The target is D-alanine--poly(phosphoribitol) ligase subunit 2 from Kordia.

Target sequence: MKEKFAIILSEILENTITPENIPEDVDLISYFEITSLNMIYLMLEIENVFDVEVNLEEVDVKTFFTYKSIKEFIEREQS

Starting minibinder sequence: SLKVTAKWAGIYTVFVIDENGNPYVFPYDWKGEPIFWPRVDADTPKNLRKAIKLAKLLQKKADKKTRELLQELIDNLEKMLKALQ

Computed backbone of the complex, before any changes:
């Protein structure tokens, strides 16, 4: 999971991000200086790469602020 | 001027080229509140590339009418990007 996520972040940030560079429970927006455009792009790529449905009417947007919460979301949607 | 709204996942992403030709983007939720930041000016090559890339991704999820409107927007943004380079 974290390897695929690192690929997504690398594409979004146009920089090489390794799994080791991704903190687990840190606000990714502040850590990587992610813009609103990049956050929408990130959520689209999560939906496409992990084959899950993203819907902010059902899931709090804060779910997408940390790798830990993103991972828990993906695992929850896949179960 | 051109204004296209792409709906996806409870997010309304509004792409604008205003009367003066200034491109910008802002997302808001289904309640009408800004989701992350109020807007992103797409008047630099970096932000323009990001706006174009996002519009293309949202285009794949859109209905036929919205896809056509997004294509017109994308074509205009790509012309602007070429002019800045």

All structures here are computed, and every effect on binding is a prediction drawn from a model's assessment of the interface, not a measurement.

Round 1 applies N47I to the binder's first helix, and the modelled interface deteriorates sharply. In the starting design, Asn47 only grazes target Leu37. The variant cannot be placed reliably on the target, so there are no new contacts to explain the loss. The starting design remains the parent, the best design so far and the basis for the next edit.

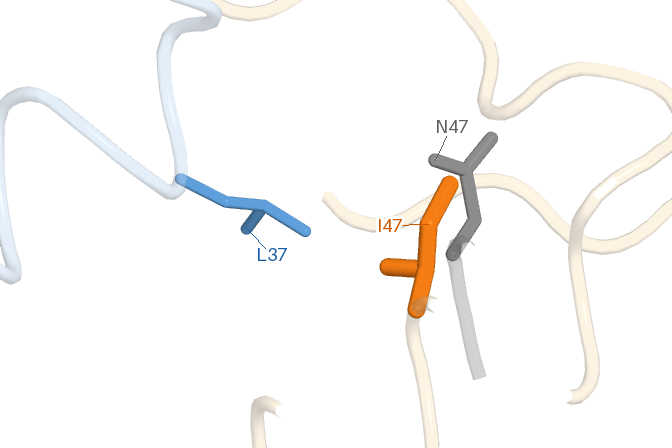
N47I is overlaid on the parent's pose near target Leu37, with the old side chain in gray, the new one in orange and the target in blue. The close-ups each come from a single predicted structure, whose polar contacts are dashed; a bond that most other predictions lack is treated as absent in the text.

Round 2 combines two loop edits, W30S and W37F, and the variant matches the parent in silico. Ser30 gives up most of the packing that Trp30 makes against target Glu57. Phe37 rests against target Ile29, Thr35 and Ser36, where Trp37 only brushes Ser36. The two changes may offset each other, or neither may matter much. Neither is kept.

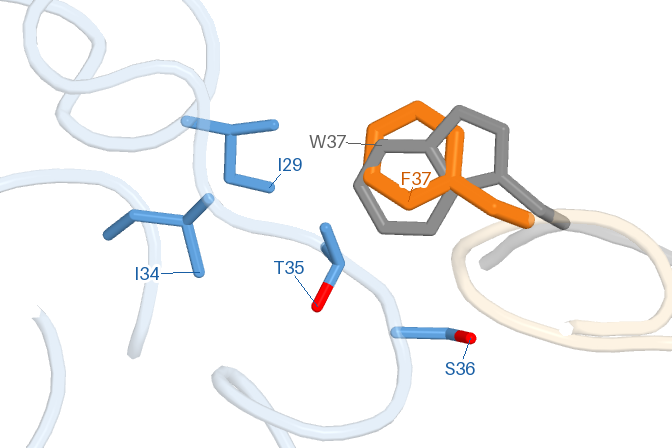
W37F is shown with target Ile29, Ile34, Thr35 and Ser36.

With K50M in round 3, the modelled interface improves greatly. Lys50, on the first helix, makes only glancing contact with target Thr35, Leu37 and Asn38, whereas Met50 settles against Ile12, Leu37, Asn38 and Tyr41. A flexible, uncharged side chain probably suits this largely hydrophobic patch better than lysine does. Nearby, binder Leu54 gains contact with target Tyr41 and binder Leu57 with target Glu45, while binder Lys53 shifts its hydrogen bond from Tyr41 to the backbone of target Glu11. K50M is carried forward.

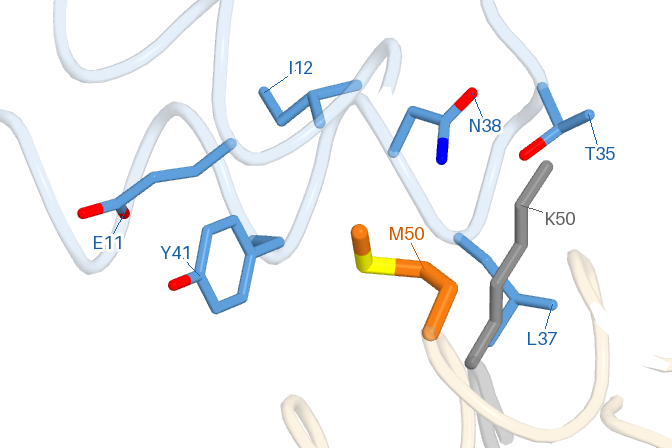
K50M is shown with target Glu11, Ile12, Thr35, Leu37, Asn38 and Tyr41.

The round 4 edit, A9T, underperforms the parent in silico by a wide margin. Ala9 sits in a loop, where it touches target Val54 and forms a main-chain hydrogen bond with target Leu56. The variant yields no dependable bound arrangement. One possibility is that a branched side chain does not fit where the two backbones come so close. Ala9 stays.

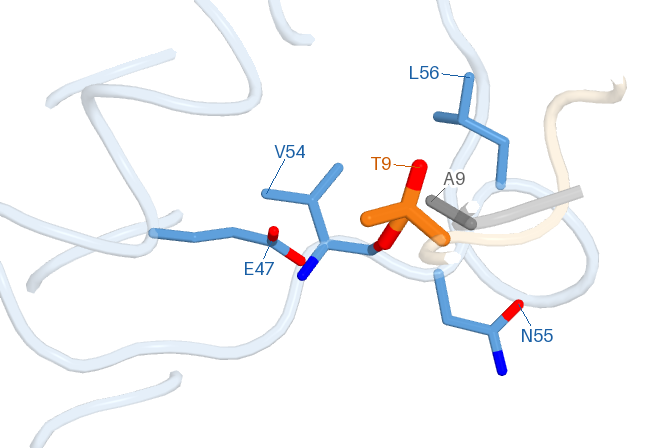
A9T appears beside target Glu47, Val54, Asn55 and Leu56.

Round 5 introduces the loop edit F36W, which outperforms the parent in silico. Phe36 lies against target Ser36, Met39, Met43, Val61 and Phe65. Trp36 keeps only Met39, Val61 and Phe65, and the binder's neighbouring Trp37 loses contact with target Thr35. A larger ring is chemically plausible on this nonpolar surface, but the contacts do not explain the gain. F36W joins the parent.

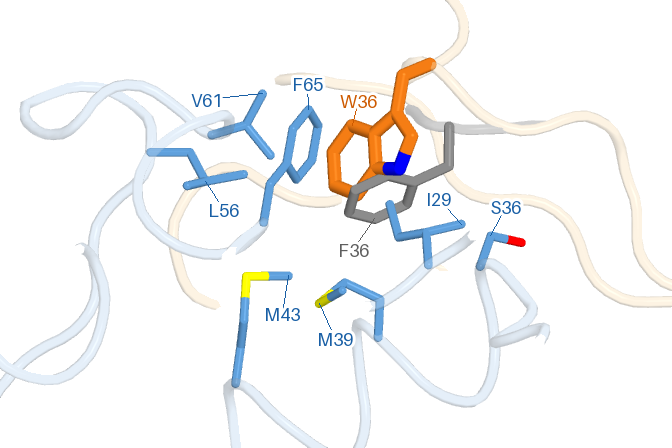
F36W is shown among target residues including Met39, Met43, Val61 and Phe65.

In round 6, L54P makes the modelled interface deteriorate severely. Binder Leu54 reaches from the first helix to target Leu37, Ile40 and Tyr41, and Pro54 no longer meets Ile40. Binder Met50 also loses Leu37 and Tyr41, although binder Lys53 gains a salt bridge to target Glu14. Proline lacks the amide hydrogen needed for helical hydrogen bonding, so it probably distorts the helix that presents Met50. The edit is dropped.

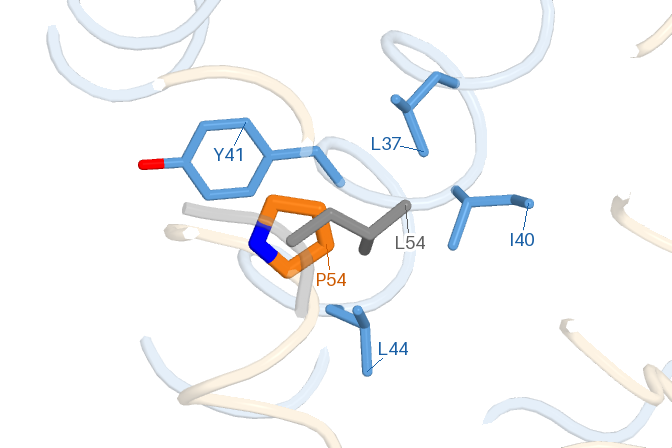
L54P is shown with target Leu37, Ile40, Tyr41 and Leu44.

Round 7 tests N47L, and the variant underperforms in silico. Like asparagine, leucine scarcely reaches target Leu37. Elsewhere, binder Ile11 gains target Ile40, binder Lys53 pairs with target Glu14, and binder Trp36 loses target Val61. These mixed shifts offer no clear cause. Since both hydrophobic replacements fare poorly, asparagine may serve the binder's own helix or its exposure to water. Asn47 is retained.

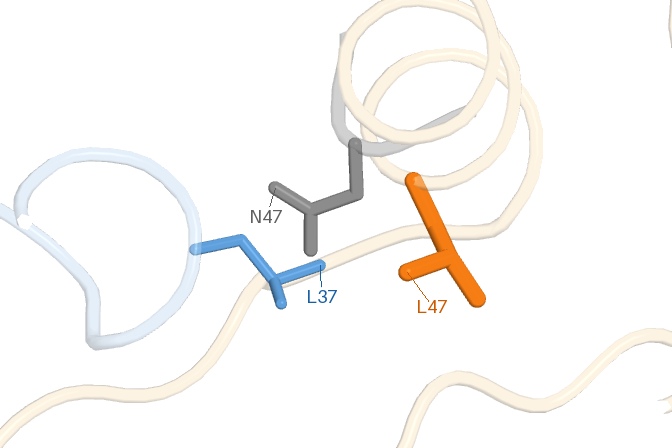
N47L appears next to target Leu37.

The modelled interface improves with L54V in round 8. The binder's new Val54 keeps target Leu37 and Tyr41 but lacks leucine's contact with Ile40. Binder Ile11 now meets target Met43, and binder Lys53 forms a salt bridge with target Glu11. Valine and proline touch the same target residues, which supports a backbone explanation for round 6. A smaller side chain on an intact helix may let neighbouring residues settle more favorably. L54V is carried forward.

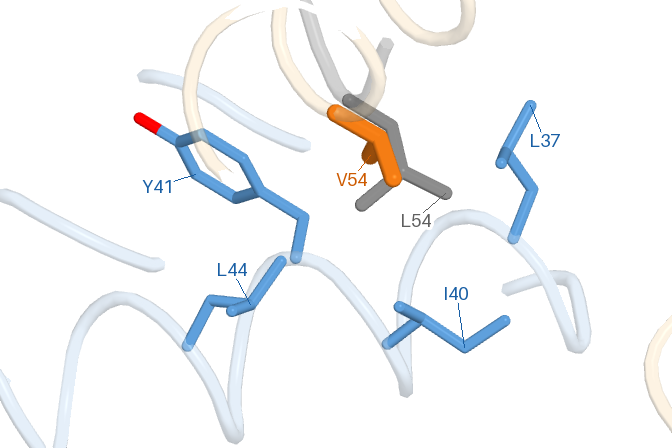
L54V is drawn with target Leu37, Ile40, Tyr41 and Leu44.

Round 9 makes the edit M50E, which underperforms heavily in silico. In the parent, Met50 contacts target Ile12, Leu37 and Tyr41. Glu50 keeps Leu37 and Tyr41 and hydrogen-bonds to target Asn38, but loses Ile12. Binder Lys46 and Leu57 also lose their packing against target Leu13 and Glu45, respectively, and the salt bridge to target Glu11 disappears. The new hydrogen bond probably cannot repay the cost of placing a charge in a hydrophobic patch. Met50 stays.

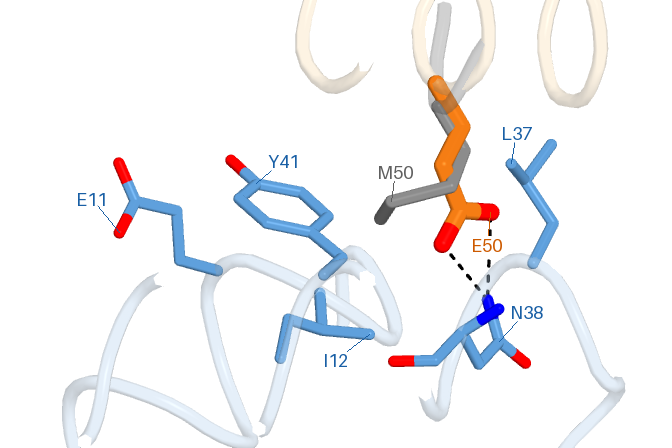
M50E is shown with target Glu11, Ile12, Leu37, Asn38 and Tyr41.

M50V follows in round 10, and the modelled interface deteriorates. Val50 reaches target Leu37 but not Ile12 or Tyr41. The same surrounding contacts vanish as in round 9, though binder Lys46 gains a hydrogen bond to the backbone of target Leu13. Nonpolar character alone therefore seems insufficient, and the site appears to need methionine's length as well. The parent is unchanged.

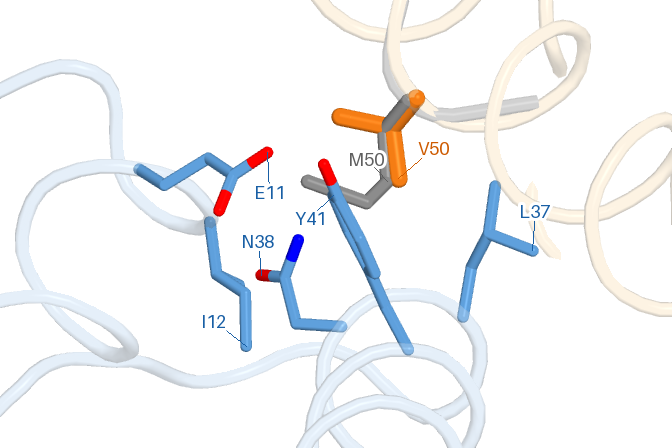
M50V is drawn with target Glu11, Ile12, Leu37, Asn38 and Tyr41.

Round 11 pairs F26Q with W36F, leaving the modelled interface about level with the parent's. Binder position 26, on the third strand, has no lasting contact with the target as either residue. Phe36 adds target Met43 and Phe65 to the Ser36, Met39 and Val61 that Trp36 touches in this parent. The broader contact brings no net benefit, although the two edits cannot be judged separately. The pair is set aside.

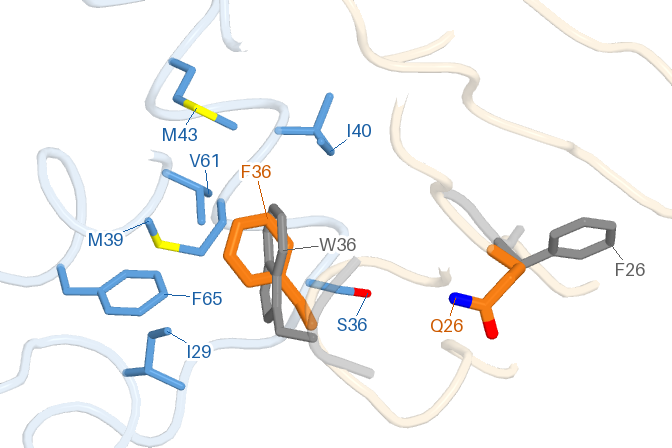
W36F and F26Q are shown with target residues including Ser36, Met39, Met43, Val61 and Phe65.

In round 12, W37L performs on a par with the parent in silico. Binder Trp37 leans on target Ser36, while the leucine that replaces it makes no persistent contact. The packing of the large ring at this loop position thus appears dispensable. The edit is not adopted.

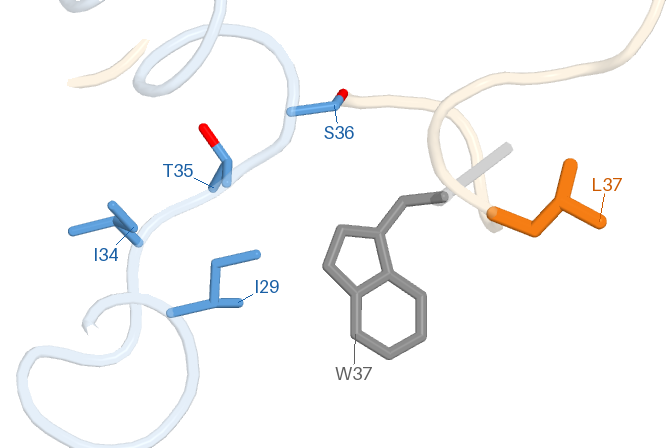
W37L appears with target Ile29, Ile34, Thr35 and Ser36.

Round 13 combines W36F and W37G, and together they outperform the parent in silico. Phe36 retains tryptophan's contacts with target Ser36, Met39 and Val61 and adds Ile40, Met43 and Phe65, while Gly37 only skims Ser36. Binder Ile11 gains target Ile40, binder Val40 gains target Thr35, and binder Lys46 hydrogen-bonds to the backbone of target Leu13. Glycine may give the loop freedom to seat itself better, but neither edit is tested alone in this parent. Both are carried forward.

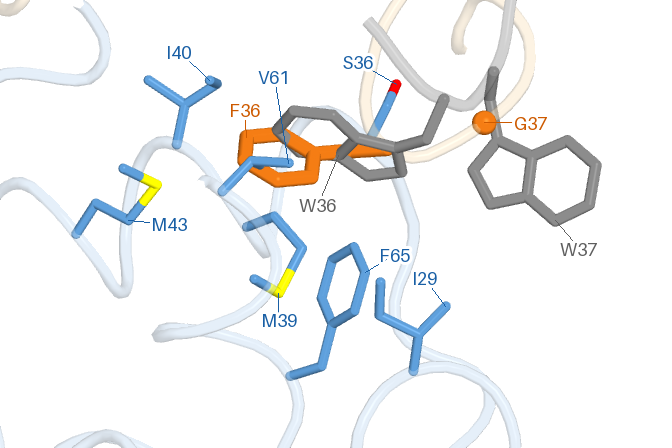
W36F and W37G are shown with target Ile29, Ser36, Met39, Ile40, Met43, Val61 and Phe65.

With A9G in round 14, the modelled interface holds steady. Gly9 loses alanine's contact with target Val54 but preserves the main-chain hydrogen bond to target Leu56. Taken with A9T, this suggests that the position needs a residue small enough for the backbones to pair, and that the methyl group itself adds little. The parent keeps Ala9.

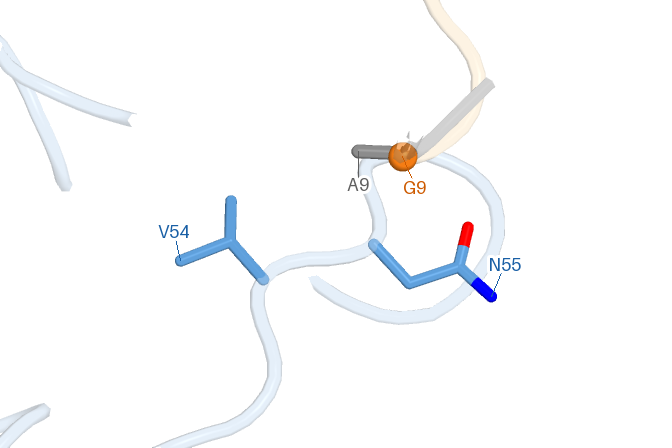
A9G is drawn beside target Val54 and Asn55.

Round 15 places P27Q on the third strand, with no appreciable change in silico. Both proline and glutamine lie against target Ser36 and Ile40, and Gln27 adds a hydrogen bond to Ser36. That bond may do little more than replace those the polar groups would otherwise make with water. Pro27 is retained.

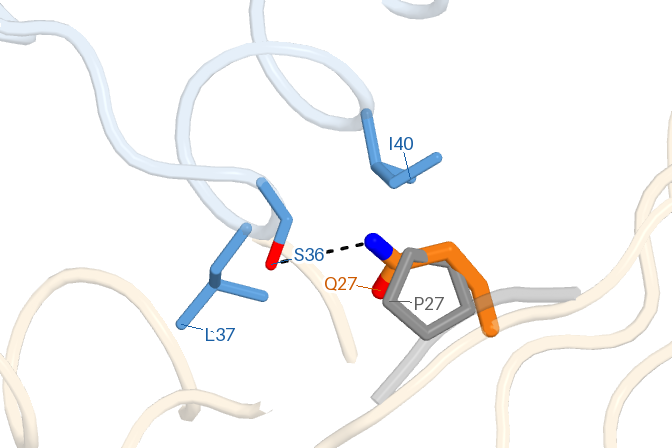
P27Q is shown with target Ser36, Leu37 and Ile40.

Under T13Y in round 16, the modelled interface deteriorates steeply. Thr13, on the second strand, is only just in reach of target Ile40, and Tyr13 packs directly against it. However, binder Ile11 loses target Ile40 and Met43, and binder Val40 loses target Thr35. The bulky ring probably makes its own contact by displacing existing packing. The edit is discarded.

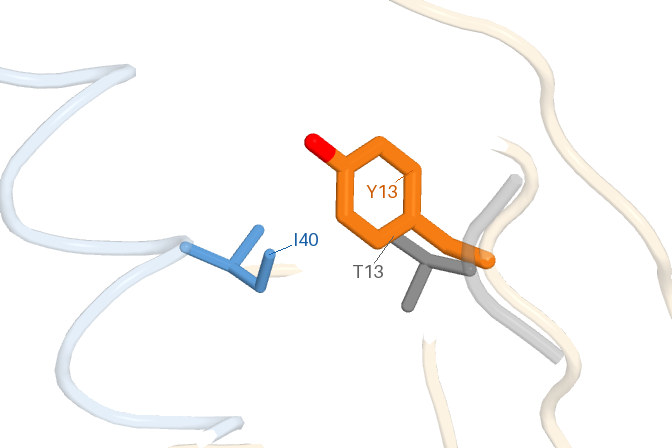
T13Y appears beside target Ile40.

Round 17 applies W30H and F36S, and the variant roughly equals the parent in silico. His30 preserves tryptophan's contact with target Glu57. Serine at binder position 36 keeps only target Phe65 from the broad patch that phenylalanine covers. Binder Lys46 loses its hydrogen bond to target Leu13 and its contact with Glu14, while binder Ile35 comes to rest on target Ile40. Rearrangement of the loop may compensate, but the contacts do not fully explain the tolerance. Neither edit is kept.

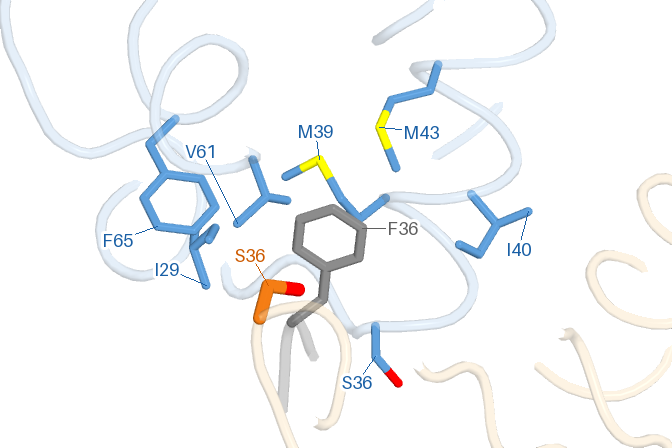
F36S is shown among target residues including Met39, Ile40, Met43, Val61 and Phe65.

In round 18, F36H leaves the modelled interface about as favorable as before. His36 keeps target Ser36 and Met39, trades Ile40, Met43, Val61 and Phe65 for Ile29 and Thr35, and hydrogen-bonds to the backbone of target Ile34. Binder Ile35 again meets target Ile40, binder Trp30 gains a hydrogen bond to the backbone of target Leu56, and binder Lys46 loses target Glu14. The loop seems to have an alternative arrangement of similar value. The parent stands.

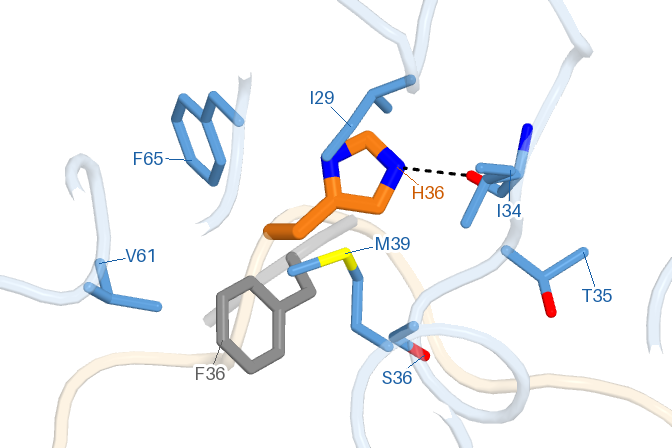
F36H is drawn with target Ile29, Ile34, Thr35, Ser36, Met39, Val61 and Phe65.

The best design overall is the round 13 variant, which differs from the start by W37G, K50M and L54V, with position 36 back at phenylalanine. It far outperforms the starting design in silico, and its interface is predicted with confidence.

Final sequence: SLKVTAKWAGIYTVFVIDENGNPYVFPYDWKGEPIFGPRVDADTPKNLRMAIKVAKLLQKKADKKTRELLQELIDNLEKMLKALQ

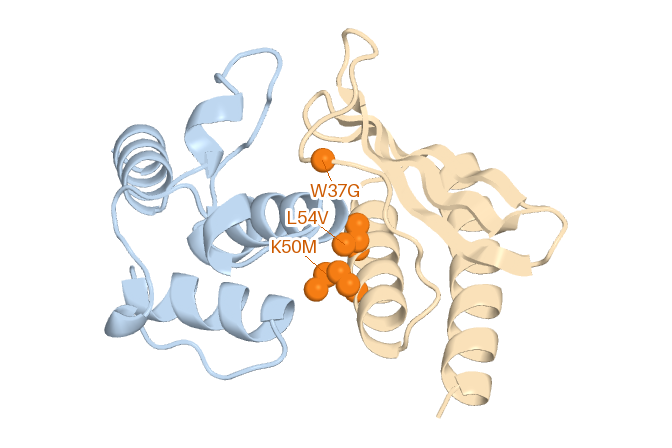
The whole final complex is shown with the target in pale blue, the binder in pale orange and the side chains that differ from the start as orange spheres.

The predictions favor a binder that covers the target's hydrophobic helical face at Leu37, Ile40, Tyr41, Met43 and Leu44. On the binder's first helix, position 50 does best with a long, nonpolar side chain that also reaches target Ile12, and position 54 with a compact one such as valine. At the strand and loop edge, they favor alanine or glycine at binder position 9, with its backbone paired to target Leu56. Binder Trp8, Ile11, Val25, Val40, Leu57 and Leu58 complete the modelled hydrophobic cover, flanked by salt bridges from binder Arg49 to target Glu14 and from binder Lys61 to target Glu47, although no edit tests these positions.

The loop at binder positions 36 and 37 is more permissive: phenylalanine followed by glycine does well, but histidine at 36 fares similarly. The predictions argue against a charged or short side chain at binder position 50, proline at 54, threonine at 9, a bulky ring at 13, and isoleucine or leucine in place of Asn47. An added contact or hydrogen bond does not by itself raise predicted affinity, particularly when neighbouring packing is lost in exchange.